Student: The target is a cell wall-associated NlpC family hydrolase from Gammaproteobacteria: MTLCASVQLFRSAATFVAAIALLSGCATAPPPARLPPLGDVAPPPGSLETPMPTPQSGATASIGSEIVLRAISLLGAPYRFGASGPKAFDCSGLVQFVHEELGIFVPRTAAEQYKAAAPVRLEDIEPGDLLFFRISGKRISHVAIYAGSGRFVHAPQTGRPIELRLLDDDYYKPRLAGAGRLF

The starting antibody Fv, numbered sequentially along each chain, is: VH: QVQLQESGPGLVKPSETLSLTCTVSGGSIDSLDIAWGWIRQPPGKGLEWIGSIFDEEIALYNPSLKSRVTISVDTSKNQFSLKMNSMTAADTAVYYCARIKVLSGGGESGGSSYPIDYWGQGTLVTVSS VL: QSALTQPPSVSGAPGQRVAISCTGSSAKSEYFNNLHWYQQLPRTAPKLLIYGASKRPSGVPDRFSGSQSGTSASLVITGLQPEDEADYFCQSYDRGLLAFVFGTGTKVTVL

Predicted starting complex, target first:
């Protein structure tokens, strides 16, 4: 049968699973539209009491800091459901894009990223760690990148571009389910 | 209203370490849409970016300098600092500290842009025996 | 190494128009952020003149204007005045290199 040859072009038994997983991005539960744009907020740090005491020895390059810098460089890029770059992103697509720029391959969906990530206690989060949210149900439906100083970068929803937000936020704080690290 | 002032030695011997401090007044150093940078200018030449710090743990360095440069922040003193090891005569320059604004959605291509909206007055550092 | 090339100098008489080009050599124009321009008067620190390709900070006269198409940008000074004699630098961010990039600089001479 000639149909078996087309399966061979995808090279893996996970081809059908990957297609379904790729379509199940993070756009299932949009956050509220009332959040301010970047630049209007001058928040104090420490809403989660970040557990990382920083010595005055200076900042050094790290995988986590490069993830954040690549994510920050995308502030203002448009949200699109199912997109993973280079011009538009959904929440887990942003995570995938910036990790893959560093040669770190991660799953396509927020729920899969949550399962794959090494768990991190919220008091131990570091820049580049992932924050996982349950927006409107019991399952993980949203993911963000912790950017230090009580903030995160994410692709929120259709009509809102990639933005920087406070973790101490009336909408996101109660929906935070956990943190993890993929690098 | 924000003002930046460099302080540190004006003369450094070859192979020694340069240490400069920038004191920020009229604004908080821990604003999250702001980064802080160091730029230098050899006499009669152009501007060279040294590095920028976005957070105590998040810094970005010029690839040609990164092996010998460290930038740090002291939020309790509203200061940030530059340390540069192994100085040579080629490092003789005016050193500027700078405030960098993080603008989202910049331009038609999307993504961030990083204008430098405040500069210090500069401090001449001479590397000489 | 700078990826932004400017002419070393331009000149004009008072009242004339001068233009300064800034051209990037990077092929990744879709990630090339809008250029910013700085004026450096003699023996002073640089000062932000134009940001986001074409926007003027408060206090910058409207005779200064900027434009950008892809990785190519222009700063225009109309009605050139003696106090405009300075060095002018463009600046952008290269996302591929994770690096801030300054142009090579242009000296404007007022004849």

Where is the site?

Tutor: It centres on the target helix spanning S65 to L74, with neighbouring loops and strands. Antibody residues are marked VH or VL; unmarked ones are the target's. Every structure and binding verdict here comes from computation rather than experiment.

Student: Is VH F54→V/VH Y114→K/VL G96→K predicted to outperform the starting design?

Tutor: No, it falls far short, with no reliable pose. VH F54 and VH Y114 originally cover L69 and I72, while VL G96 grazes R70. Losing aromatic cover or putting lysine near arginine could each be responsible.

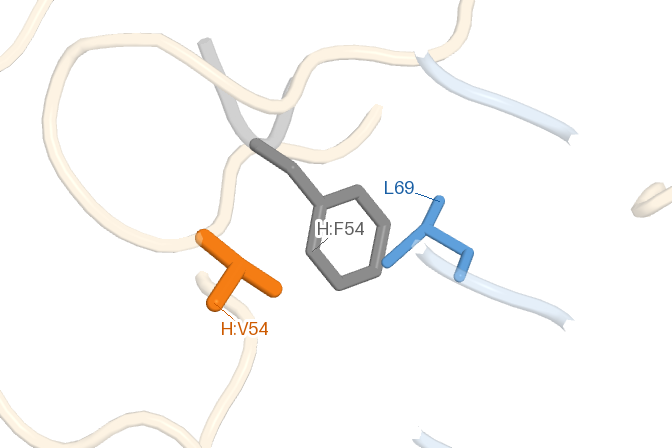
VH F54→V beside L69, with old side chains gray, new ones orange and target residues blue. The close-ups each come from a single predicted structure, whose polar contacts are dashed; only those that persist from model to model count as bonds in the text.

Student: Any binding penalty from VH D55→N/VH S112→Q?

Tutor: Yes, a predicted penalty. VH N55 trades a hydrogen bond to S149 for one to A147's backbone. VH S112, in CDR-H3, hydrogen-bonds to the backbones of I72, S73 and L75; glutamine merely rests against S73, and the pose shifts. Perhaps it is too long, though either mutation could contribute.

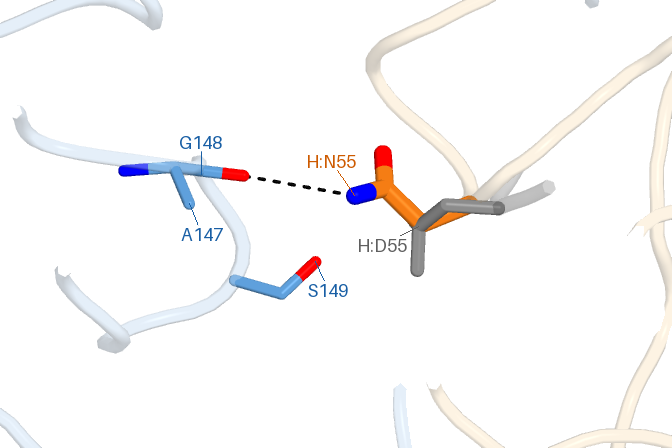
VH D55→N with A147, G148 and S149.

Student: Is VH S112→K/VL R95→H a gain-of-affinity pair?

Tutor: No, predicted affinity drops sharply, and no dependable pose emerges. Besides serine's bonds, this puts at risk everything VL R95 provides in CDR-L3: a salt bridge to E101, hydrogen bonds to S73 and R70's backbone, and packing against L74. Histidine is shorter and mostly uncharged.

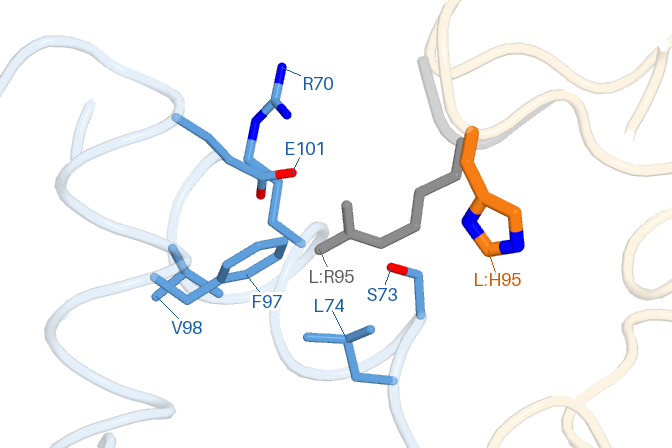
VL R95→H, overlaid on the earlier pose, near R70, S73, L74 and E101.

Student: Does VH V102→A/VL R95→G compromise recognition?

Tutor: Yes, predicted recognition suffers severely, leaving the pose uncertain. VH V102 only brushes I72 and L75, so removing the arginine's side chain seems the likelier cause.

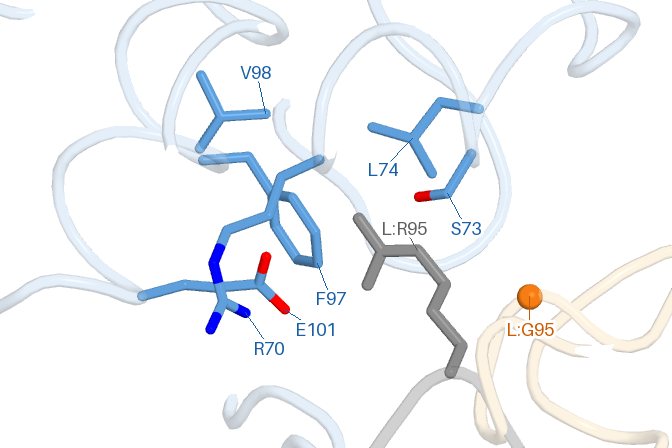
VL R95→G near R70, S73, L74 and E101.

Student: Does VH S104→Y/VL R95→G weaken or strengthen the grip?

Tutor: It greatly weakens the predicted grip, again without a trustworthy pose. Tyrosine might crowd L75, where VH S104 sits, but the missing arginine is the recurring feature.

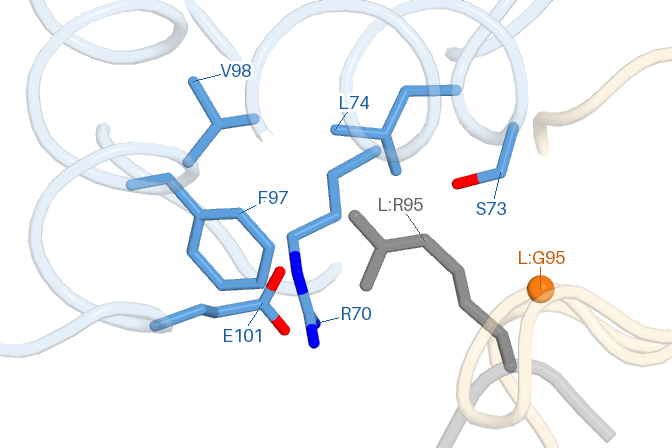
VL R95→G with R70, S73, F97 and E101.

Student: What happens to affinity with VH L32→I/VH S112→H?

Tutor: Predicted affinity falls steeply, and the model finds no convincing placement. Changing the leucine against R151 is conservative, whereas a ring may not fit where serine meets the helix's end.

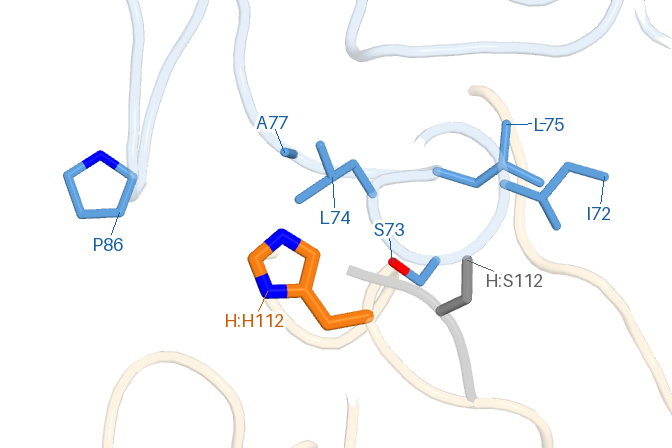
VH S112→H among I72, S73, L74 and L75.

Student: Does VH G105→I/VL R95→Y outperform the working design?

Tutor: No, it is predicted to do far worse, with no credible pose. VH G105 originally makes a backbone hydrogen bond with L75, which a branched residue might disturb, and tyrosine cannot form arginine's salt bridge.

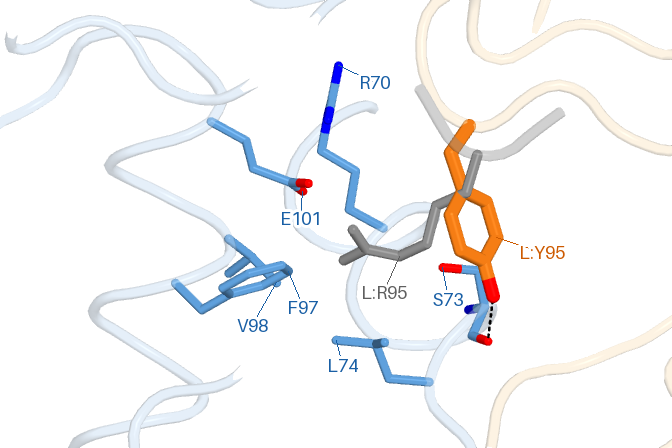
VL R95→Y near R70, S73, L74 and E101.

Student: Any penalty from VH E57→M/VH I58→L/VH G105→I?

Tutor: None predicted, and no bonus either, so the working design stays. In CDR-H2, VH M57 still touches P127, while VH L58 keeps S65, V68 and P127 but loses L69. The pose shifts, and VH G111 takes over the backbone bond to L75. Tolerance of VH I105 here points toward VL Y95 as the previous mutant's problem.

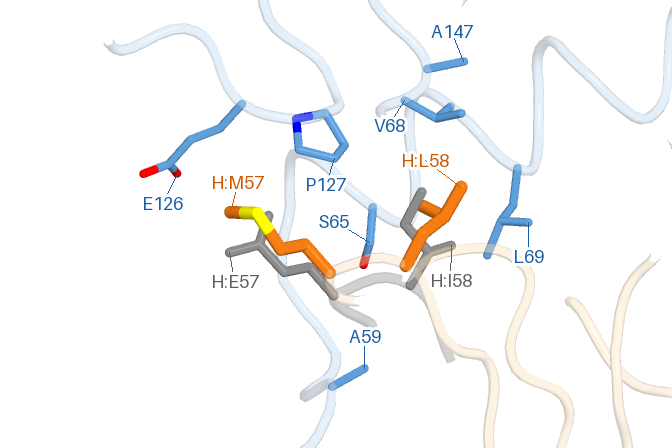
VH I58→L and VH E57→M with S65, V68, L69 and P127.

Student: Is VH L32→I/VH I58→V/VH S104→T a gain-of-affinity combination?

Tutor: Yes, predicted affinity improves, and this becomes the working design. In CDR-H1, VH I32 keeps R151 and adds L164, R165 and L166. VH V58 retains V68, L69 and P127, and VH T104 stays against L75, though VH G105's bond disappears. Broader strand packing plausibly helps, but no mutation is isolated. It also makes VH H112 the stronger suspect in the earlier pairing with VH I32.

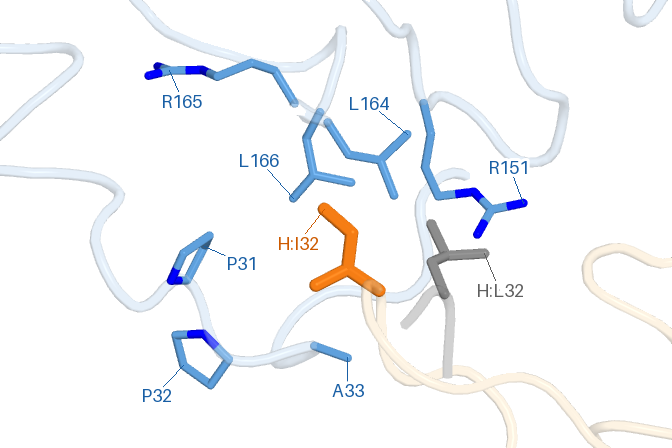
VH L32→I with R151, L164, R165 and L166.

Student: Does VH S31→E/VH D33→Y compromise recognition?

Tutor: No, predicted recognition improves, and both carry forward. Neither original residue holds a steady contact, nor does VH E31. VH Y33, however, lies against L164 and hydrogen-bonds to its backbone. Tyrosine offers both a nonpolar face and a polar group, which probably suits that strand.

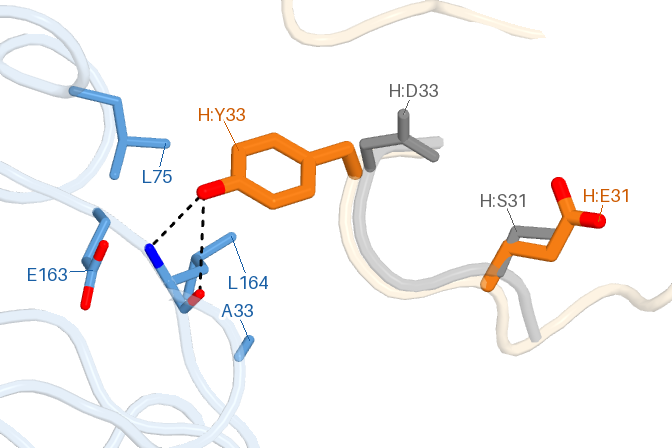
VH D33→Y and VH S31→E near L75, E163 and L164.

Student: Does VH L60→A/VH E108→P weaken or strengthen the grip?

Tutor: It strengthens the predicted grip, so both join the working design. VH A60 still touches L69, which VL L98 now reaches too. VH 108 has no lasting contact before or after, but VH S109 gains a hydrogen bond to P86's backbone. Alanine may make room, or proline may steady CDR-H3.

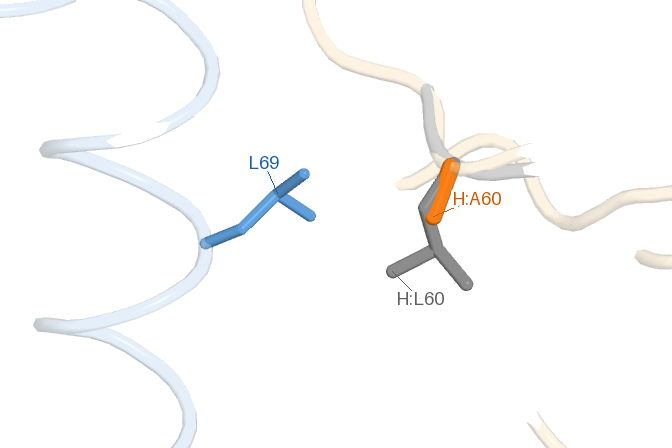
VH L60→A beside L69.

Student: What happens to affinity with VH V58→I/VH Y114→W?

Tutor: Predicted affinity falls. VH I58 adds contact with A147, but VH A60 loses L69. Tryptophan still covers I72, yet lacks the hydrogen bond that VH Y114 makes to S73's backbone in the working design. That loss may matter, although isoleucine's extra bulk could too.

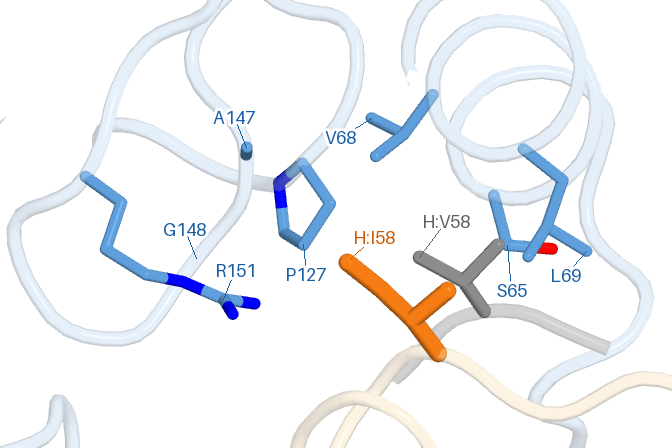
VH V58→I with S65, V68, L69, P127 and A147.

Student: Does VH D30→N/VH E31→S/VH T104→N outperform the working design?

Tutor: No, predicted performance is on par, and it is not adopted. VH N30 and VH S31 only skim S149 and R151, while VH N104 moves from L75 to G76. CDR-H3 gains bonds to L75 but loses those to A77 and P86, perhaps an even trade. Removing VH E31 without apparent cost fits VH Y33 supplying the earlier gain.

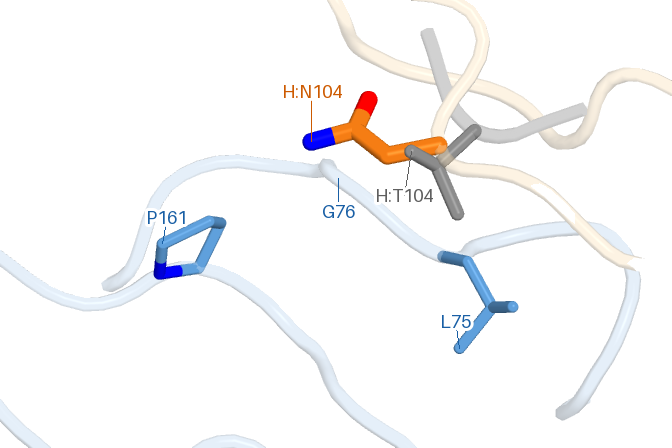
VH T104→N with L75, G76 and P161.

Student: Any penalty from VH Y114→I/VL L98→Y?

Tutor: Yes, a large predicted one. VH I114 no longer holds I72 or S73. VL Y98 hydrogen-bonds to R70 but gives up leucine's packing on E66 and L69. The pose shifts, and VH F54 also leaves L69. The new bond apparently cannot offset so much lost helix contact.

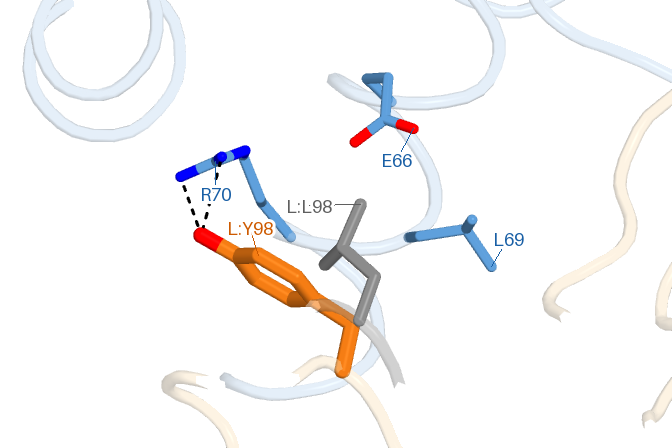
VL L98→Y with E66, L69 and R70.

Student: Which design is best overall?

Tutor: The one carrying VH S31→E/L32→I/D33→Y/I58→V/L60→A/S104→T/E108→P, with VL unchanged. It has a confidently modelled interface and is predicted to bind far better than the start: VH: QVQLQESGPGLVKPSETLSLTCTVSGGSIDEIYIAWGWIRQPPGKGLEWIGSIFDEEVAAYNPSLKSRVTISVDTSKNQFSLKMNSMTAADTAVYYCARIKVLTGGGPSGGSSYPIDYWGQGTLVTVSS VL: QSALTQPPSVSGAPGQRVAISCTGSSAKSEYFNNLHWYQQLPRTAPKLLIYGASKRPSGVPDRFSGSQSGTSASLVITGLQPEDEADYFCQSYDRGLLAFVFGTGTKVTVL

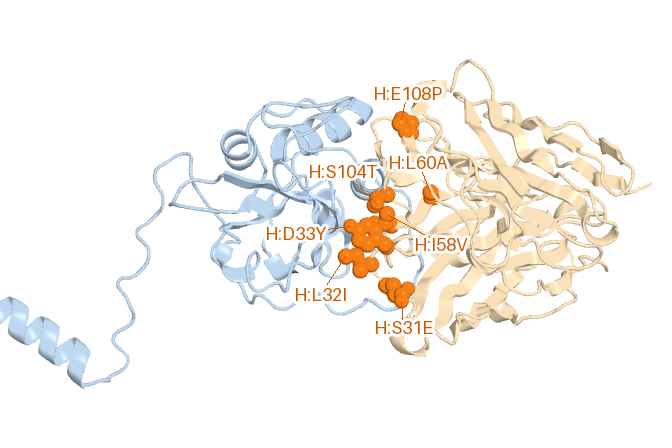
The final complex, with the target pale blue, the antibody pale orange and changed side chains as orange spheres.

Student: What does this target want from a binder?

Tutor: The predictions favor arginine at VL 95, reaching E101 and S73; serine at VH 112, bonding to the backbone at the helix's end; and tyrosine at VH 114, covering I72 and bonding to S73. Every mutant replacing one of these fares worse, though always alongside other mutations.

Around L69, they favor nonpolar cover from VH F54 and VL L98, with compact VH V58 and VH A60. At L164, they favor branched VH I32 and aromatic, hydrogen-bonding VH Y33. VH 30, 31, 57 and 105 appear more permissive. They argue against bulk at VH 112, losing the arginine at VL 95, and trading broad helix packing for an isolated hydrogen bond.